Scientist: We have an 81-residue minibinder against a GyrI-like small molecule binding domain-containing protein from Schleiferilactobacillus.

Target: MAEIKDVGAMRMIGYPYLPTMMDGNGSFYSAWEEFMHSDAPKQLDAHQTGEKNRTALIVFSPYSFVYYIGSLFPVGTKSFGDFVTFDLPDSKAAVHTEPADTVIYQIGVNQGIERLMKQFTEAELEIPKHLALTSHPYLVQRWDLDDQSQVHDHSGIMYIGEEQDSHPDEYDD

Starting design: MKELLSDAEALLMLARQEKKPQPENKYLKRIVRKNYPKLKKAVKEAEEENKKESPEKQKKNAKYIKRFYEILKEVKEILNQ

Backbone model:
């Protein structure tokens, strides 16, 4: 099910990764595997006051991005350990939610984005043409967990901000 | 040059997170410190390879090289705070 709705401000707590840290297929599979086999999920869940989740956050710039692996928390949650935070604003967003039984991180980042965009296009939602050139250049893949830490839902969330009038410098040609 | 711009821009974006008014984050600082010299080396290699290009291509690449050094300077300044 895909719809545009208002999403409240949230705090991402997790670890950042650079594009050069992608595996050969354009995914962060190795980073996710390391994260999932470390103490990080247990530490995140122990501090969670909202719904337990595993989340990928992509923060875009015009020519690049930073990828975060972690969990979404209520605004104001203090960080702990050596985790990094990123604050997501109140915003409109296009959201697609579907049942899931596992976190999916084996496919390329671009493939995941394309699959999500297809859902929004098929639902005829009005979404930004150029997410990276908006005031909210964020894409979220969130997997929600139950009390027994079993995945039950996946949500793809594309933020909808205002188009910025910044033009990337011309570096082509 | 576009791939190197992507690498440089991502490192700058991450380094700028360190400037936020919050306690210093050891993990974030370590990532930036580890990747700064890799970026610096890649920029120097790209500059040397550019010298082998046609004058027309060197002219187009000049904007990239200028931007790379601007980014390296800002990241280094952040690391020295």
């Amino acid at each position: 099910m895909a719809e545009i709705k208002d999403v409240g401000a949230m705090r991402m707590i997790g670890y950042p990764y650079l594009p050069t840290m992608m595996d050969g297929n354009g995914s962060f599979y190795s980073a996710w595997e390391e994260f999932m086999h470390s103490d990080a999920p247990k530490q995140l869940d122990a501090h969670q006051t909202g719904e337990k989740n595993r989340t990928a956050l992509i923060v875009f710039s015009p020519y690049s991005f930073v990828y975060y692996i972690g969990s979404l928390f209520p605004v104001g949650t203090k960080s702990f350990g050596d985790f990094v935070t990123f604050d997501l604003p109140d915003s409109k967003a296009a959201v697609h939610t579907e049942p899931a039984d596992t976190v999916i991180y084996q496919i390329g980042v671009n493939q995941g984005i394309e699959r999500l965009m297809k859902q929004f296009t098929e639902a005829e939602l009005e979404i930004p043409k150029h997410l990276a050139l908006t005031s909210h250049p964020y894409l979220v893949q969130r997997w929600d967990l139950d009390d027994q830490s079993q995945v039950h839902d996946h949500s793809g969330i594309m933020y909808i901000g205002e188009e910025q009038d910044s033009h990337p410098d011309e570096y082509d040609d | 040059m576009k791939e190197l711009l992507s690498d440089a821009e991502a490192l700058l974006m991450l380094a700028r997170q360190e400037k936020k008014p919050q306690p210093e984050n050891k993990y974030l600082k370590r990532i930036v410190r580890k990747n700064y010299p890799k970026l610096k080396k890649a920029v120097k290699e790209a500059e040397e390879e550019n010298k082998k290009e046609s004058p027309e291509k060197q002219k187009k690449n000049a904007k990239y090289i200028k931007r790379f050094y601007e980014i390296l300077k800002e990241v280094k300044e952040i690391l020295n705070q």

How does it sit?

Colleague: Binder helix 1 lies across the target's strands around Val66 and reaches its Pro16 to Thr20 stretch. The following loop and helix 2 meet target Tyr15, Leu18 and Asp82 to Val84, while helix 3 rests against target Tyr171. All structures and effects here come from computation, not experiment.

Scientist: With that as the baseline, what does Y64D do?

Colleague: It is predicted to impair binding. In helix 3, binder Tyr64 lies against target Tyr171 and hydrogen-bonds to the backbone there and at Asp172. Aspartate loses those bonds and hardly reaches the target's ring. It is probably too short, and its charge may suit this acidic tail poorly.

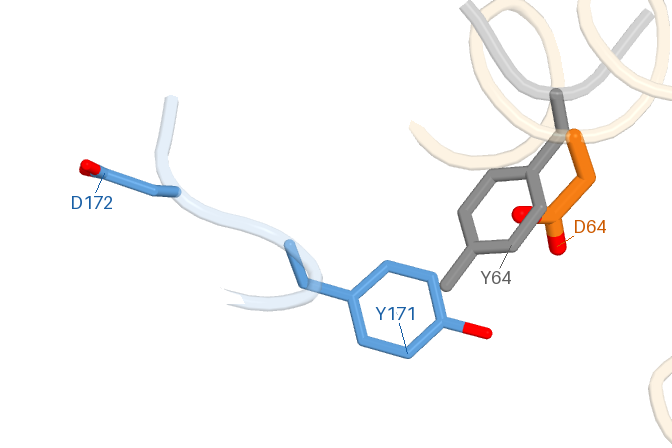
Y64D beside target Tyr171 and Asp172, with the old side chain gray, the new one orange and target residues blue. Here and below, any dashes link polar atoms that lie close in one sampled model; the text follows the consensus of the predictions, so the two can differ.

Scientist: What about Q17F with Y64H?

Colleague: That mutant is expected to be a weaker binder. In helix 1, Phe17 touches target Phe86, as glutamine does. Binder His64 stays against target Tyr171 but lacks tyrosine's hydrogen bonds to the backbone. That loss, shared with Y64D, is a plausible cause, although the two mutations cannot be separated here.

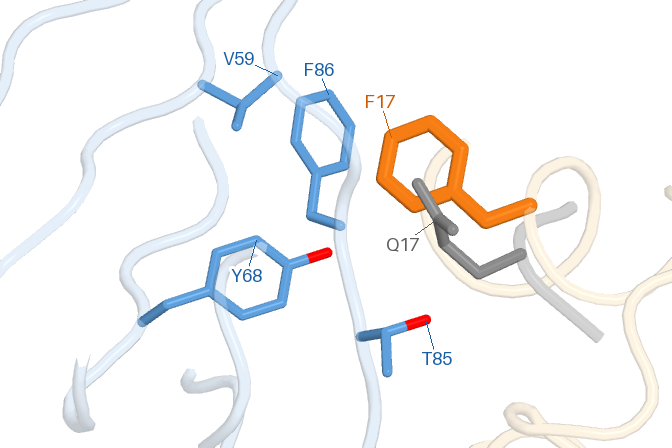
Q17F with target Val59, Tyr68, Thr85 and Phe86.

Scientist: And S6N together with E9G, both in helix 1?

Colleague: The pair is computed to be unfavorable. Binder Asn6 gains contact with target Pro19 but gives up serine's side-chain hydrogen bonds to target Tyr63 and Ser64. Glycine removes binder Glu9's bonds to target Ser61 and the Tyr63 backbone, and it generally destabilizes helices. Either mutation could be responsible.

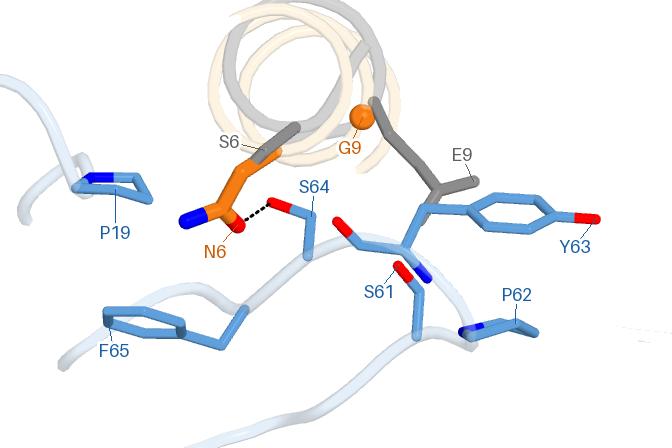
S6N and E9G with target Pro19 and Ser61 through Phe65.

Scientist: How does S6M with I31F fare?

Colleague: It is predicted to improve binding, and becomes the baseline. Binder Met6 settles against target Pro19 and Phe65 while keeping its backbone bond to target Ser64. In helix 2, Phe31 presses against target Pro16, Leu18 and Met21, which isoleucine only grazes. Fuller nonpolar contact seems to outweigh the lost hydrogen bonds, including those of binder Glu9, but neither mutation can take the credit alone.

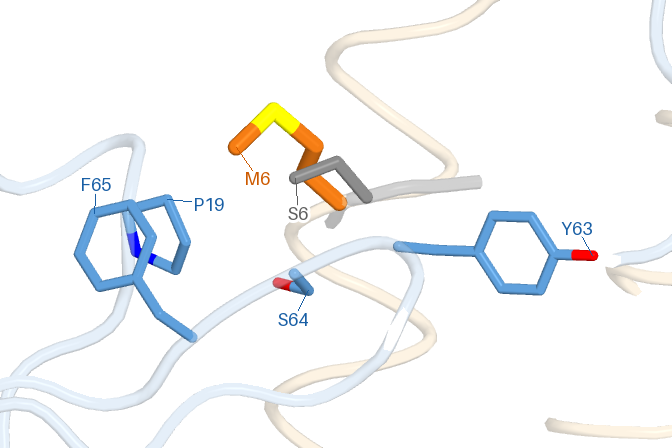
S6M with target Pro19, Tyr63, Ser64 and Phe65.

Scientist: What happens with N25T?

Colleague: Binding is predicted to diminish. In this baseline, Asn25 in the binder's loop hydrogen-bonds to the backbone and side chain of target Thr85. Threonine makes no lasting contact, perhaps because its shorter, branched side chain cannot place a polar group far enough out.

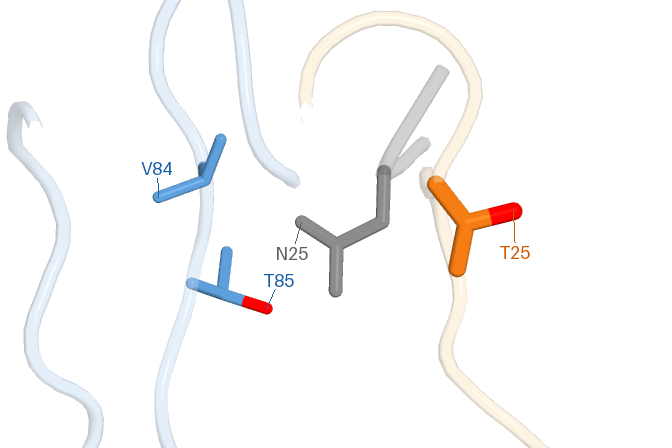
N25T with target Val84 and Thr85.

Scientist: Does Q17D matter?

Colleague: Predicted binding is essentially unchanged, so glutamine stays. Binder Gln17 hydrogen-bonds to target Tyr68 and leans on target Phe86, whereas aspartate merely brushes the latter. Those contacts apparently contribute little.

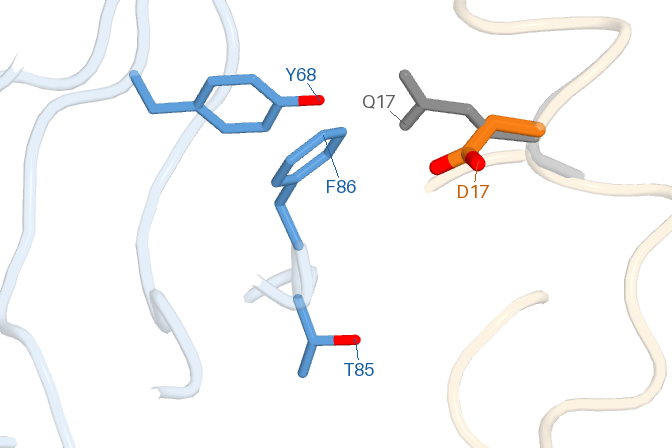
Q17D with target Tyr68, Thr85 and Phe86.

Scientist: What of D7Y, in helix 1?

Colleague: This mutation is predicted to boost binding and joins the baseline. Binder Asp7 hydrogen-bonds to target Thr20; tyrosine gives up that bonding and lies across target Leu18 and Thr20. A broad ring may suit this partly nonpolar patch better than a charge does. Other contacts shift too, with binder Tyr27 gaining target Tyr15 and Val84, and binder Phe31 leaving target Pro16.

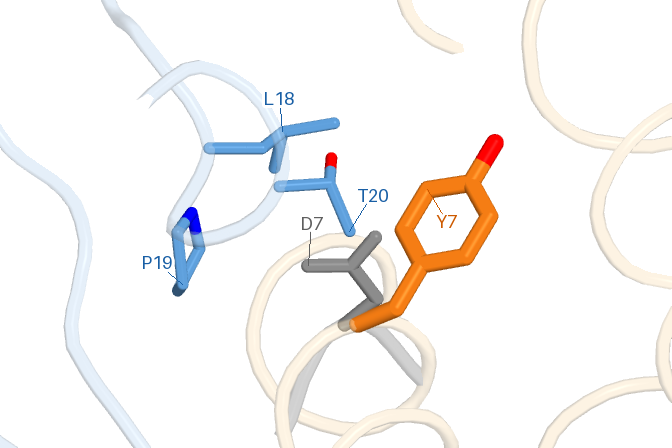
D7Y with target Leu18, Pro19 and Thr20.

Scientist: And L28A, in helix 2?

Colleague: The mutant is expected to be a much weaker binder. Binder Leu28 rests on target Val84, which alanine scarcely reaches. Trimming the side chain probably leaves a gap in the hydrophobic contact.

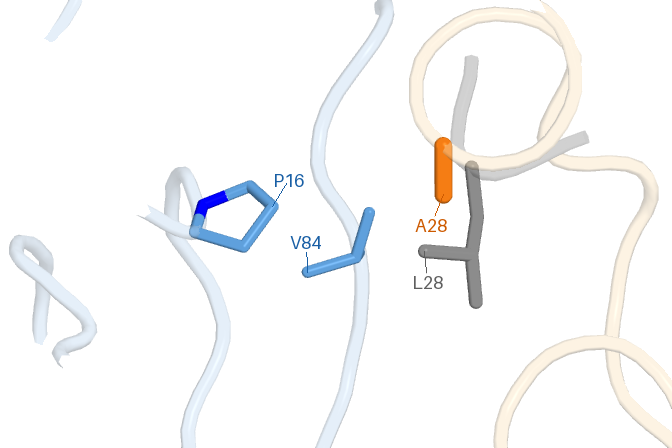
L28A with target Pro16 and Val84.

Scientist: Suppose Q17H is combined with Y27R?

Colleague: That is computed to be strongly unfavorable. Binder His17 keeps contact with target Phe86 but loses the bond to target Tyr68. In helix 2, Tyr27 covers target Tyr15, Pro16, Asp82 and Val84; arginine stays by Asp82 and bonds to the target's Gly81 backbone, abandoning the rest. Since Q17D loses the same Tyr68 bond with little effect, the missing ring is the likelier cause, though it is not isolated.

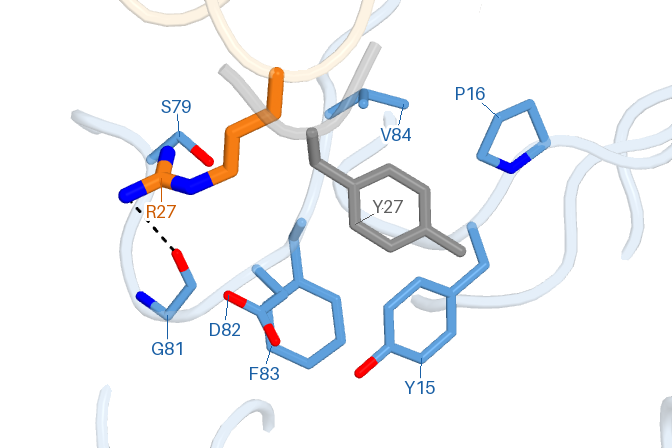
Y27R with target Tyr15, Pro16, Gly81, Asp82 and Val84.

Scientist: What does the charge reversal E9K do?

Colleague: It is predicted to impair binding. In this baseline, binder Glu9 only skims target Ser61, Tyr63 and Ser64. Lysine makes firmer contact with that tyrosine, while binder Met6 shifts from target Phe65 toward Ser64. The shift might be costly, but the contacts give no clear explanation.

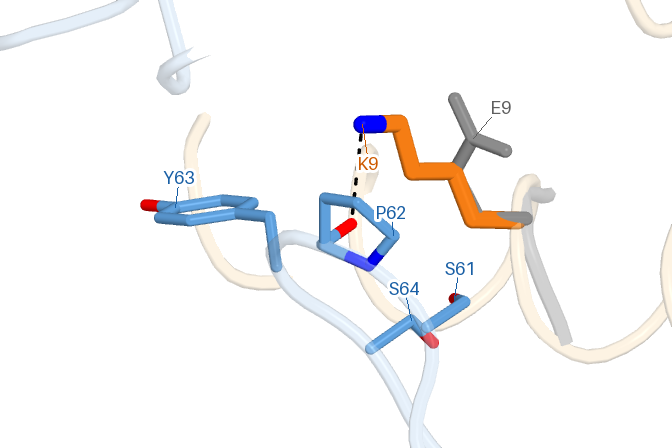
E9K with target Ser61, Pro62, Tyr63 and Ser64.

Scientist: How about L14K?

Colleague: Binding is predicted to diminish sharply. From helix 1, binder Leu14 nestles against target Pro16 and Val66. The mutant cannot be placed reliably on the target, so lysine's contacts are unknown. Burying a charge on that nonpolar surface is presumably expensive.

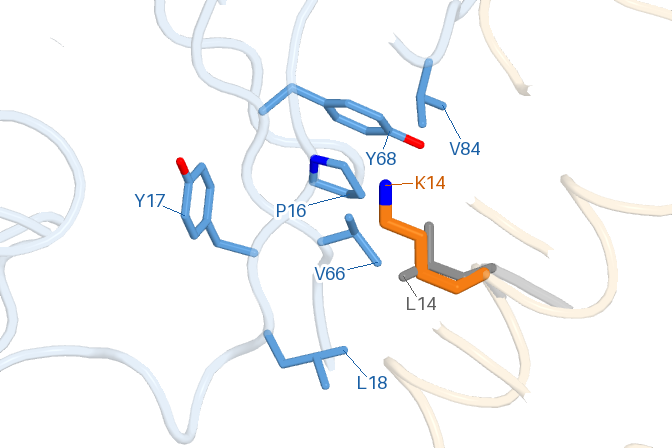
L14K, laid onto the baseline's pose, with target Pro16, Leu18, Val66, Tyr68 and Val84.

Scientist: And K2I, at the start of helix 1?

Colleague: It is computed to be about neutral and is not kept. Binder Lys2 forms a salt bridge with target Asp173, which isoleucine hardly contacts. An ion pair between chain ends is probably too exposed and mobile to add much.

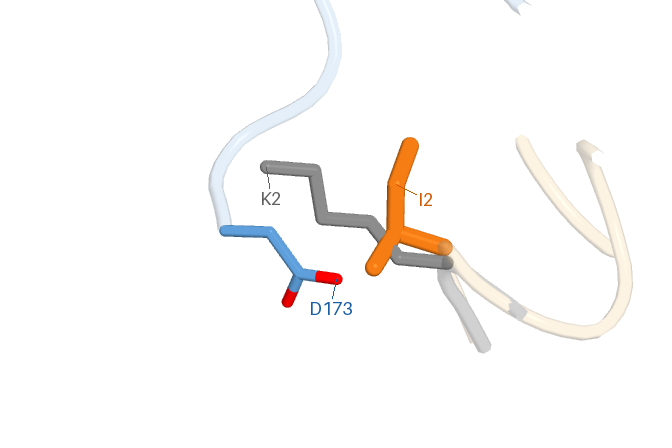
K2I with target Asp173.

Scientist: What comes of M13Y?

Colleague: The mutant is expected to bind about as well, so methionine remains. In helix 1, binder Met13 spans target Val59, Ser61, Phe65 and Val66, while tyrosine retains only the valines. Covering those may be enough.

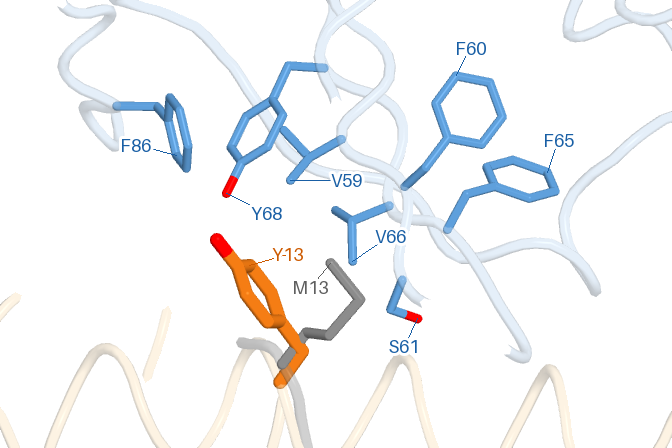
M13Y with target Val59, Ser61, Phe65 and Val66.

Scientist: What about A42K, in helix 2?

Colleague: It is computed to be favorable and enters the baseline. Neither alanine nor lysine has any persistent contact with the target here, so the contacts do not explain the gain.

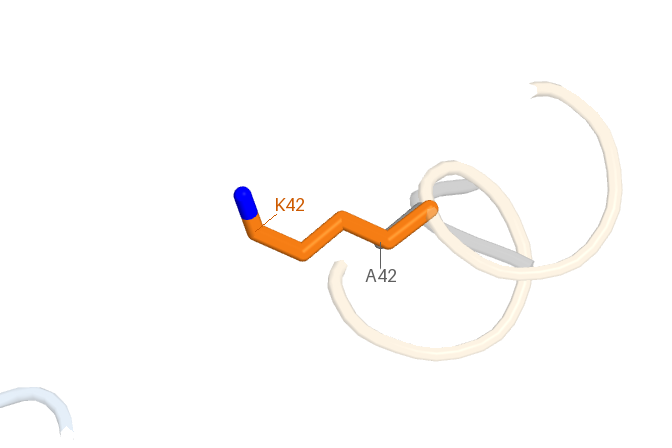
A42K, with no target residue close enough to be drawn.

Scientist: How does N25M fare?

Colleague: It is predicted to impair binding severely. In this baseline, binder Asn25 hydrogen-bonds to the backbone of target Phe83 and touches target Val84. Methionine holds neither contact, and a new salt bridge between binder Arg30 and target Asp82 evidently does not compensate. Together with N25T, this suggests that both asparagine's reach and its polar amide matter.

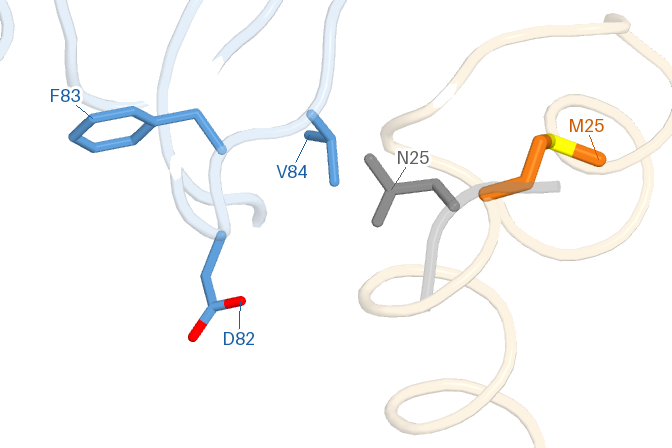
N25M with target Asp82, Phe83 and Val84.

Scientist: Which design ranks highest overall?

Colleague: The one carrying S6M, D7Y, I31F and A42K. It is expected to be a much stronger binder than the start, and its interface is modelled with confidence.

Its sequence: MKELLMYAEALLMLARQEKKPQPENKYLKRFVRKNYPKLKKKVKEAEEENKKESPEKQKKNAKYIKRFYEILKEVKEILNQ

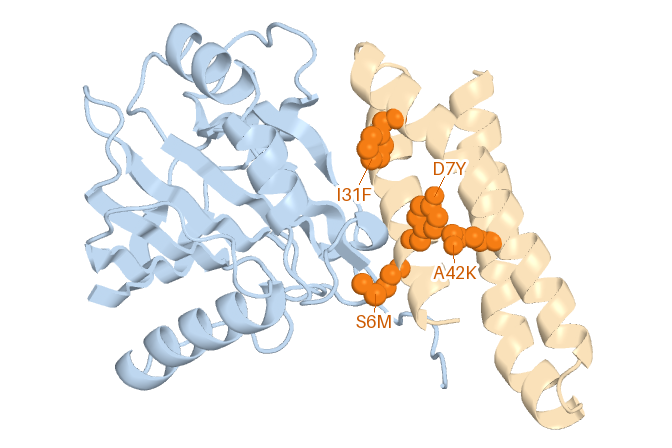
The final complex, with the target pale blue, the binder pale orange and the side chains changed by S6M, D7Y, I31F and A42K as orange spheres.

Scientist: So what does this target want from a binder?

Colleague: The predictions favor a hydrophobic center, with binder Leu14 against target Pro16 and Val66, binder Leu28 on target Val84, and probably an aromatic ring at binder position 27. Around the target's Leu18 to Met21 stretch, they favor large, mostly nonpolar side chains: binder Tyr7, and Met6 with Phe31 as a pair.

The polar contacts that seem to count reach the target's backbone, from binder Asn25 near target Phe83 and from binder Tyr64 at the target's tail. Binder positions 2, 13 and 17 each tolerate the single substitution examined, and binder Lys42 is favored for no evident reason. In the binder, the predictions argue against lysine at 14 or 9, shrinking Leu28, and giving up Asn25 or Tyr64.